# Tuning an antibody Fv against a 2OG-Fe(II) oxygenase

The target is a 2OG-Fe(II) oxygenase from Gammaproteobacteria: MLLLQSMWPLPFDVYVLRFRTGSEIAPHTDPVSIGRHFRCNVVIWRAQEGGEFVCAAPIFASRRIKLFRPDACEHSVTRVVRGTRYVLSIGWVRRSDSLSARRPRSS

The starting antibody has sequentially numbered heavy (H:) and light (L:) chains: VH: EVKLQESGGGLVQPGGSLKLSCATSGFTFDDYQMYWVRQTPEKRLEWVAYINLFGIQKYYPDTVKGRFTISRDNAKNTLYLQMSRLKSEDTAMYYCARGFGNPKDAYWGQGTTVTVSS VL: DIVLTQSPSSLSASLGDTITITCHASQNVYNFFSWYQQKPGNIPKLLIYKASKLHTGVPSRFSGSGSGTGFTLTISSLQPEDIATYYCQQYIENIVTFGGGTKLEIK

Predicted starting complex, target first:
Amino acid sequence: MLLLQSMWPLPFDVYVLRFRTGSEIAPHTDPVSIGRHFRCNVVIWRAQEGGEFVCAAPIFASRRIKLFRPDACEHSVTRVVRGTRYVLSIGWVRRSDSLSARRPRSS
Amino acid sequence: EVKLQESGGGLVQPGGSLKLSCATSGFTFDDYQMYWVRQTPEKRLEWVAYINLFGIQKYYPDTVKGRFTISRDNAKNTLYLQMSRLKSEDTAMYYCARGFGNPKDAYWGQGTTVTVSS
Amino acid sequence: DIVLTQSPSSLSASLGDTITITCHASQNVYNFFSWYQQKPGNIPKLLIYKASKLHTGVPSRFSGSGSGTGFTLTISSLQPEDIATYYCQQYIENIVTFGGGTKLEIK
């Protein structure tokens, strides 16, 4: 559940996400049309049970911080069995080379 | 075409050191997390080092921790493995690899042989 | 520390047989699991990723199943070119481990 979003015109987005008991996010990716999507998740408050972030290949991982590519890495949050999870999520898109706007092989 | 070319292997005495290199081309090196994997004479596959795309986070199994150091030079598109205090158990074919976290995009080099023998 | 226990270590079967190879993970790896084939003198080749998805060009007689801690590779209608050593691999959160291998022999 989205609780907070960054203000325009910042070059990044910021969310505070709440995951109540019973919440989950199925495995998915978040593709972008241009560039590379980076996201840093900081766990503000852990659920008592469940609510684990799952990703095969985070760029950086620690107990509370996961930096990853939502556009390239399948990721999920396991069901919150007990408690509530709060996450500060900061995302940005790193621009691709301007030459990438030329038509690559599309057919 | 993706190319991973390992070099720097050879015969070394126990306690010695070697530095392996992996020259890469045909892809954007900075976008890939990189690995060293070895295959022993008994044909066991063993992961020995990981480095993230920024060179900030590195992991090693306990068998080599403190003896091996992975590093990368993104300006030269090159991955390195510094091996120190080598043991006979470190004898293997050493491969550099990219991208195990997205297996469809994983790629292995051809390997370089390290032999640790008196 | 995730340990993969692969069995059997060797297997002898006849052409046309169906065989299975199993792999047990000491911890939940979800579906971040791969199977590799290695023929003598070659580097390992990816067969299966995400536990059950066939890599491009892999014959449909190969199939994978399982999730969490238990995984199975099935090869049906064995062919002479299937003589190889097979390895399981987990790849959760950038840590990669391999099973001990299964050497498959025909006859």

Nothing here was measured: every structure and every effect on binding is a computed prediction.

## Candidate 1

What do L:Y30S, L:N31H and L:I92A do to the starting design, our first template? They are expected to reduce affinity sharply. In the template, L:Tyr30 rests against the target's Val54 and Thr78, while the other two residues only graze the target. The candidate cannot be placed reliably, but losing that ring is a plausible cause.

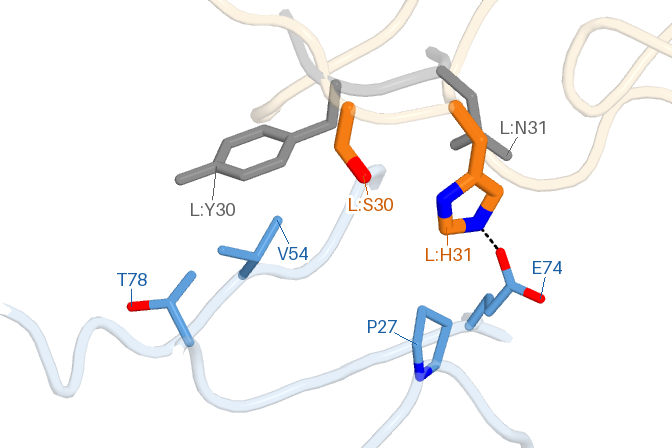
L:N31H and L:Y30S, with old side chains gray, new ones orange, and target Pro27, Val54, Glu74 and Thr78 blue. Here and below, any dashes link polar atoms that lie close in one sampled model; some don't hold up in repeat predictions, and the text doesn't count them.

## Candidate 2

How do L:Y30L, L:F32Y and L:I92K compare? This candidate scores far below the template and has no dependable binding geometry. It alters L:Phe32, which covers target Val54, Cys55 and Ala56, and again removes the ring at L:30. Leucine may be a poor substitute for a flat aromatic face, though the mutations cannot be separated.

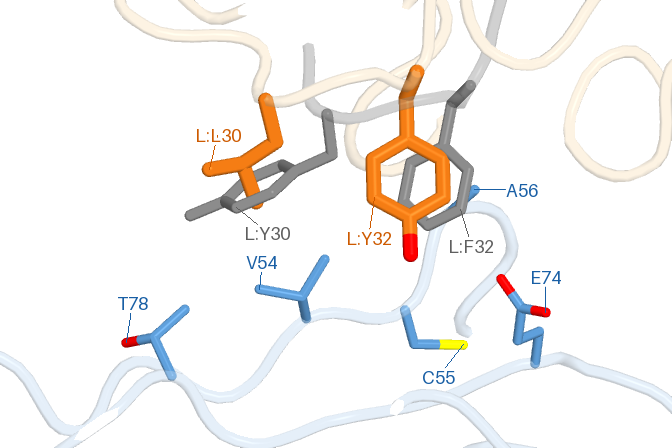
L:F32Y and L:Y30L beside target Val54, Cys55, Ala56, Glu74 and Thr78.

## Candidate 3

What follows from H:Q57R, H:G101D and L:F32W? The set is computed to be strongly unfavorable. H:Gln57 normally lies against target Phe60 and Ala61 and hydrogen-bonds to the Ala61 backbone. Arginine might disturb that fit, and tryptophan might crowd the L:32 site, but there is no trustworthy complex to inspect.

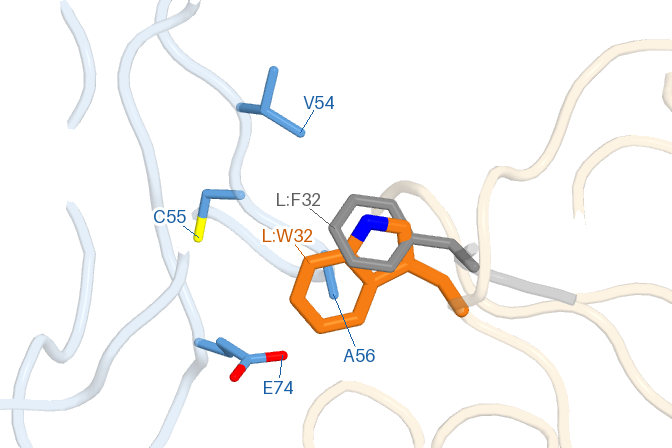
L:F32W near target Val54, Cys55, Ala56 and Glu74.

## Candidate 4

Where do H:N52W, L:N31H and L:F32I leave the design? It scores far below the template, and its placement is uncertain. H:Asn52 hydrogen-bonds to the backbone of target Ile59, a role that bulky tryptophan is unlikely to fill. Isoleucine also removes the L:32 ring that covers target Val54 through Ala56.

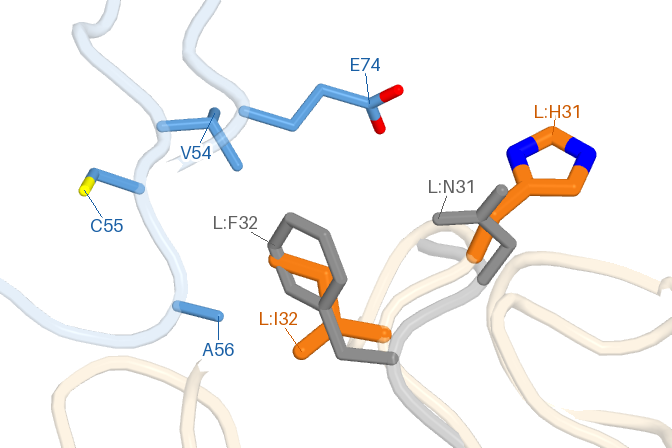
L:F32I and L:N31H with target Val54, Cys55, Ala56 and Glu74.

## Candidate 5

What happens with H:D31E, H:Q33F and L:F32Y? Together they are expected to enhance affinity, and this candidate becomes the template.

Where H:Gln33 only brushed target Ala57, Pro58 and Ile59, phenylalanine settles against this nonpolar stretch. L:Tyr32 gives up contact with target Cys55 but still covers Val54 and Ala56, and its hydroxyl allows a hydrogen bond to Glu74. The longer H:Glu31 keeps the salt bridge to target Arg36 and also reaches Arg105. Any of these could contribute.

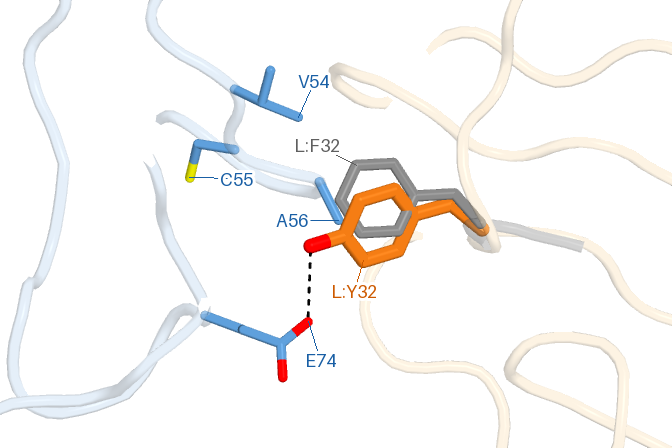
L:F32Y alongside target Val54, Cys55, Ala56 and Glu74.

## Candidate 6

How does the new template respond to H:F54S, H:G101L and L:Y30L? The combination is computed to be highly unfavorable, and no convincing complex emerges. It removes the H:Phe54 ring from target Ile59 and the L:Tyr30 ring from target Val54 and Thr78, so lost nonpolar contact on both chains is a reasonable guess.

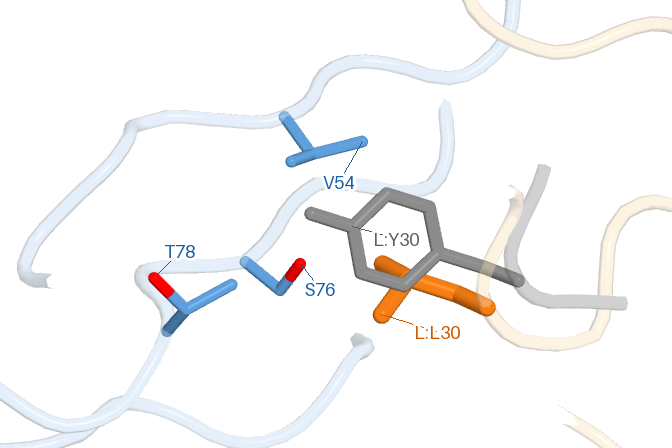
L:Y30L next to target Val54, Ser76 and Thr78.

## Candidate 7

What is the net effect of H:F33H, H:N102F and L:E93D? They are expected to reduce affinity. H:Phe102 finds new contacts with target Ala57, Ala72 and Cys73. H:His33 stays on target Ile59 but trades its packing against Ala57 and Pro58 for a hydrogen bond to the Pro58 backbone.

L:Asp93 keeps the backbone hydrogen bond to target Ala56, yet loses glutamate's Pro58 contact and Lys66 salt bridge. The charge is the same, so the shorter reach probably matters.

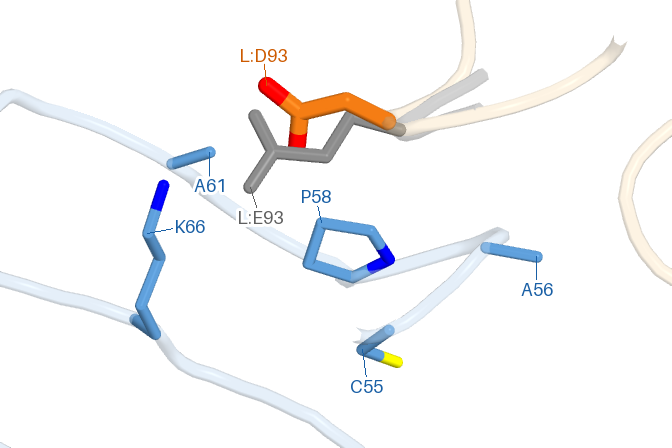
L:E93D among target Cys55, Ala56, Pro58, Ala61 and Lys66.

## Candidate 8

Which way do L:Y30I, L:K50R and L:I92M move the prediction? The candidate scores below the template. L:Arg50 preserves the salt bridge to target Glu74, L:Met92 meets target Val54, and L:Ile30 touches target Pro27 and Val54 while leaving Thr78.

The antibody also shifts. H:Gly101 and L:Tyr32 gain hydrogen bonds to the target backbone, but H:Gln57 and H:Tyr59 lose theirs to target Ala61, as does L:Tyr32 to target Glu74. The new arrangement apparently fails to repay those losses.

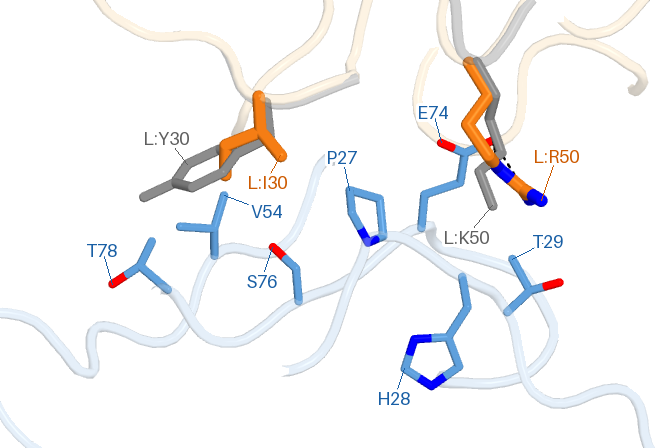
L:Y30I and L:K50R near target Pro27, Val54, Glu74 and Thr78, with the old binder superimposed on the new pose.

## Candidate 9

What comes of H:G101L, L:Y32N and L:N94H? They are expected to reduce affinity greatly, and the binding mode is unresolved. In the template, L:Asn94 hugs target Ala57 and hydrogen-bonds to the backbone at Ala56 and Pro58. Histidine may not suit this close fit, while asparagine at L:32 lacks tyrosine's broad surface and reach toward target Glu74.

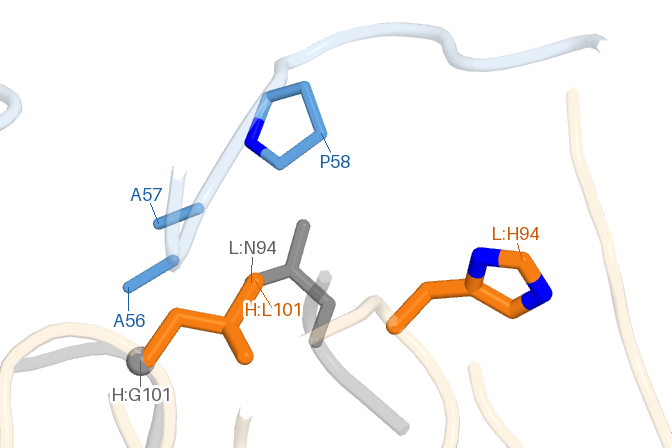
L:N94H and H:G101L by target Ala56, Ala57 and Pro58, with the variant superimposed on the earlier pose.

## Candidate 10

How do H:I56L, H:G101Y and L:Y30F fare? The set is computed to be favorable and is carried forward as the template.

H:Gly101, with no side chain, only skimmed the target. Tyrosine there lies against target Ile59, Arg69, Ala72 and Cys73, the likeliest source of the gain, although it is not tested alone. L:Phe30 retains the contacts with target Val54 and Thr78, suggesting that this site needs no hydroxyl. Neither residue at H:56 makes lasting contact.

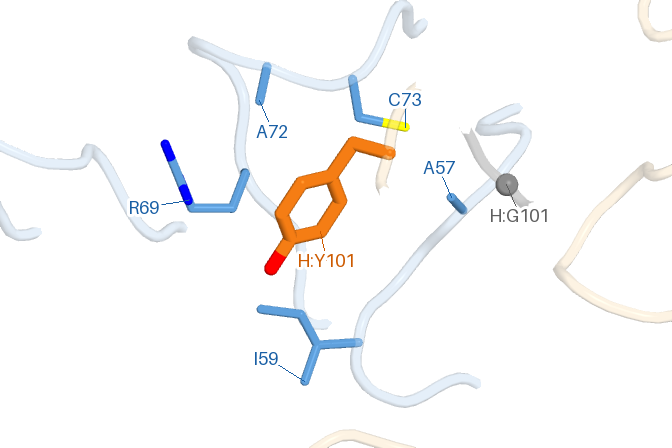
H:G101Y amid target Ala57, Ile59, Arg69, Ala72 and Cys73, with the old binder superimposed on the new pose.

## Candidate 11

What should we expect from H:P103Y, L:Y32F and L:E93D? This candidate scores below the template. H:Tyr103 gains contact with target Ala57, but L:Phe32 exchanges the hydrogen bond to target Glu74 for contact with Cys55. L:Asp93 again lets go of target Pro58 and Lys66. The added packing seems worth less than the interactions lost.

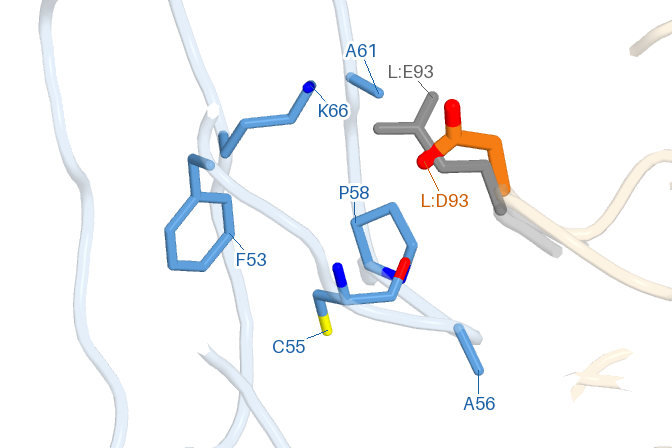
L:E93D with target Ala56, Pro58, Ala61 and Lys66.

## Candidate 12

How does the design take H:F33Y, H:Y59D and L:Y32N? They are computed to be very unfavorable, with no reliable docking. The replaced residues all have roles: H:Phe33 covers target Ala57 through Ile59, H:Tyr59 bonds to the target's Ala61 backbone, and L:Tyr32 engages target Val54, Ala56 and Glu74. Which disturbance matters most remains open.

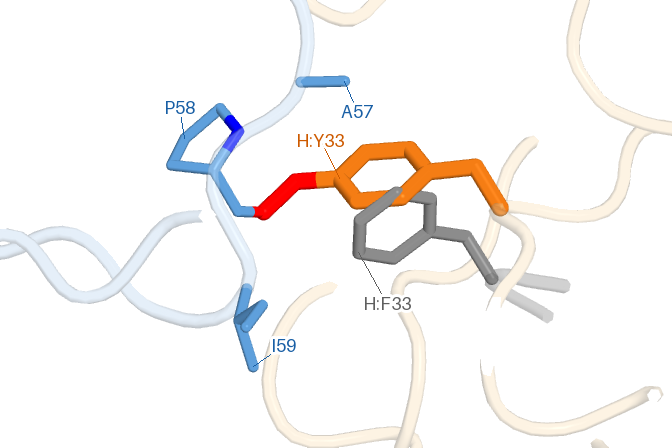
H:F33Y facing target Ala57, Pro58 and Ile59.

## Candidate 13

What if H:Y101G, L:Y32F and L:E93M are combined? The result scores far below the template. Glycine surrenders tyrosine's contacts with target Ile59, Arg69, Ala72 and Cys73, and L:Phe32 has no hydroxyl for target Glu74. L:Met93 lies along target Cys55, Pro58 and Lys66 and adds a backbone hydrogen bond to Cys55, but being neutral, it forms no salt bridge.

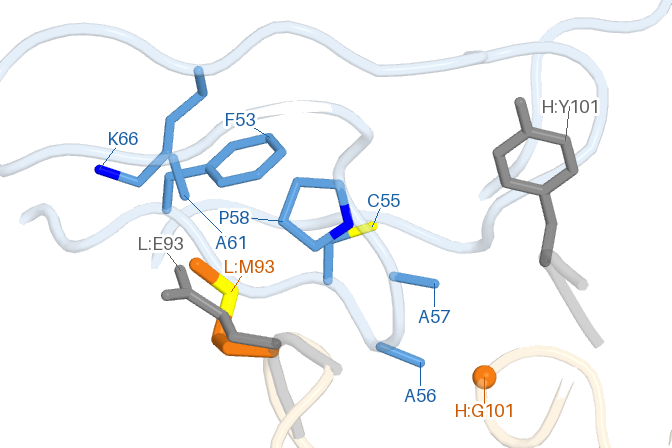
L:E93M and H:Y101G near target Cys55, Ala56, Ala57, Pro58 and Lys66.

## Candidate 14

Where do H:Y59S, L:F30M and L:Y32W lead? They are expected to reduce affinity substantially, leaving the antibody without a well-defined position. Serine may be too short to reach target Ala61 as H:Tyr59 does. Over target Val54, methionine removes one ring and tryptophan enlarges its neighbor, which could spoil the fit.

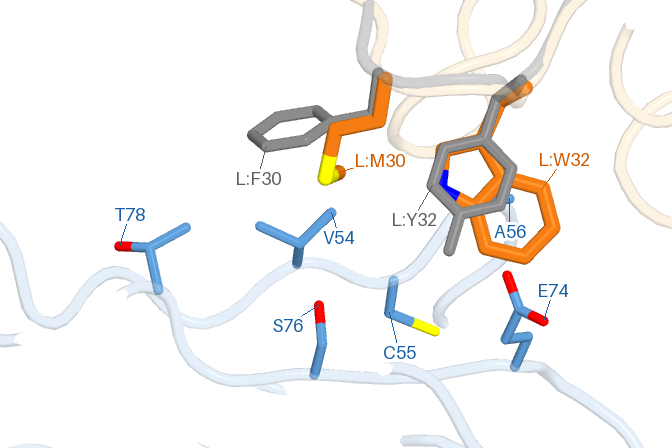
L:Y32W and L:F30M by target Val54, Ala56, Glu74 and Thr78, with the variant superimposed on the earlier pose.

## Candidate 15

What do H:E31D, H:Y101G and L:E93N add up to? The combination is computed to be strongly unfavorable. H:Asp31 keeps the salt bridge to target Arg36 and adds one to Arg103. However, the H:Tyr101 packing disappears, and L:Asn93 loses target Pro58 and Lys66 despite bonding to the backbone at Cys55 and Ala56. Candidate 13 also lacks H:Tyr101 and L:Glu93, which points toward this pair.

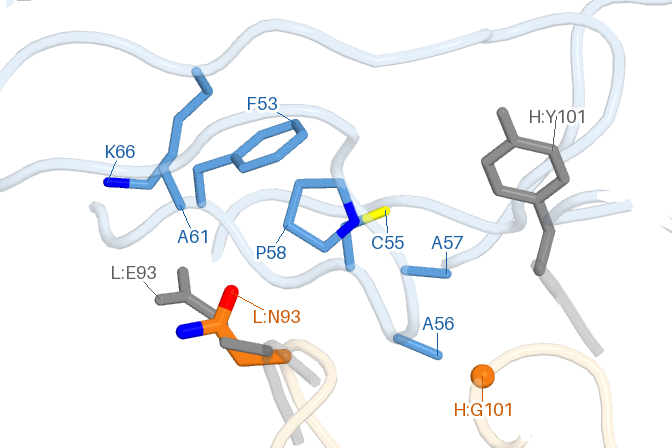
L:E93N and H:Y101G beside target Cys55, Ala56, Ala57, Pro58 and Lys66.

## Candidate 16

How does a candidate with L:F30Y, L:Y32F and L:E93M perform? It scores below the template. L:Tyr30 holds the same contacts as phenylalanine, but the hydrogen bond to target Glu74 and the salt bridge to Lys66 are gone, and new Cys55 contacts apparently do not compensate. Candidate 13 shares the last two mutations and falls further, suggesting that H:Tyr101 cushions the loss here.

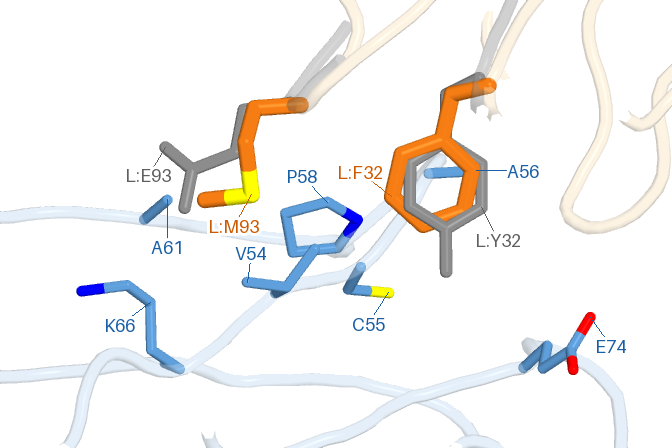
L:E93M and L:Y32F among target Cys55, Ala56, Pro58, Lys66 and Glu74.

## Candidate 17

What effect do L:H55K, L:I92L and L:I95K have? They are expected to enhance affinity, and all three enter the template. L:Leu92, like the isoleucine before it, only grazes the target around Val54 and Ala56, and L:55 and L:95 make no persistent contact before or after. The contacts do not explain this gain.

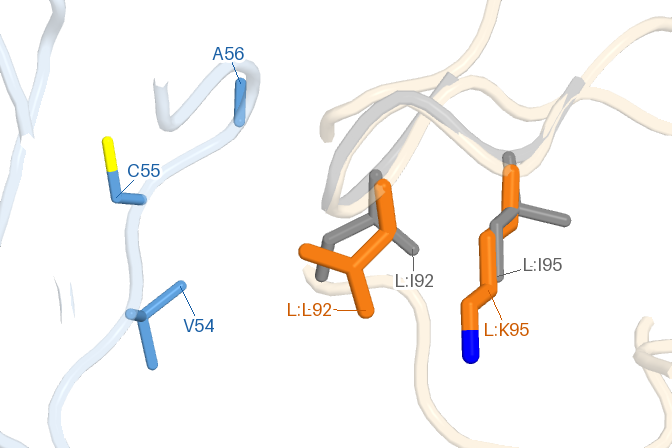
L:I92L and L:I95K with target Val54, Cys55 and Ala56.

## What the target asks of a binder

Candidate 17 is the best design overall and scores far above the start. It carries H:D31E, H:Q33F, H:I56L, H:G101Y, L:Y30F, L:F32Y, L:H55K, L:I92L and L:I95K.

Its sequence is: VH: EVKLQESGGGLVQPGGSLKLSCATSGFTFDEYFMYWVRQTPEKRLEWVAYINLFGLQKYYPDTVKGRFTISRDNAKNTLYLQMSRLKSEDTAMYYCARGFYNPKDAYWGQGTTVTVSS VL: DIVLTQSPSSLSASLGDTITITCHASQNVFNYFSWYQQKPGNIPKLLIYKASKLKTGVPSRFSGSGSGTGFTLTISSLQPEDIATYYCQQYLENKVTFGGGTKLEIK

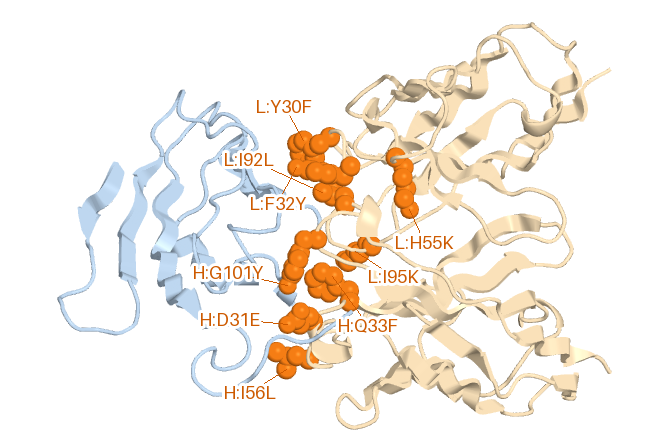
The final complex, with the target pale blue, the binder pale orange and side chains that differ from the start as orange spheres.

The predictions favor surrounding the target's largely nonpolar stretch from Val54 to Ala61 with aromatic rings. H:Phe33 covers Ala57 through Ile59, H:Tyr101 spans Ile59 and the loop around Ala72, and phenylalanine or tyrosine at L:30 covers Val54 and Thr78. H:Leu53 and H:Phe54 complete the packing around Ile59. The backbone of this target stretch takes hydrogen bonds from H:Asn52, H:Gln57, L:Glu93 and L:Asn94.

Around that core, the predictions favor partners for the target's charges: an acid at H:31 for Arg36, a glutamate at L:93 long enough to reach Lys66, and L:Lys50 with the L:Tyr32 hydroxyl for Glu74.

They disfavor nonaromatic residues at L:30 or L:32, tryptophan at L:32, a shorter or neutral side chain at L:93, and a return to glycine at H:101. Because the mutations come in groups, each preference is an inference, but the broad pattern favors adding nonpolar contact while keeping the established hydrogen bonds and salt bridges.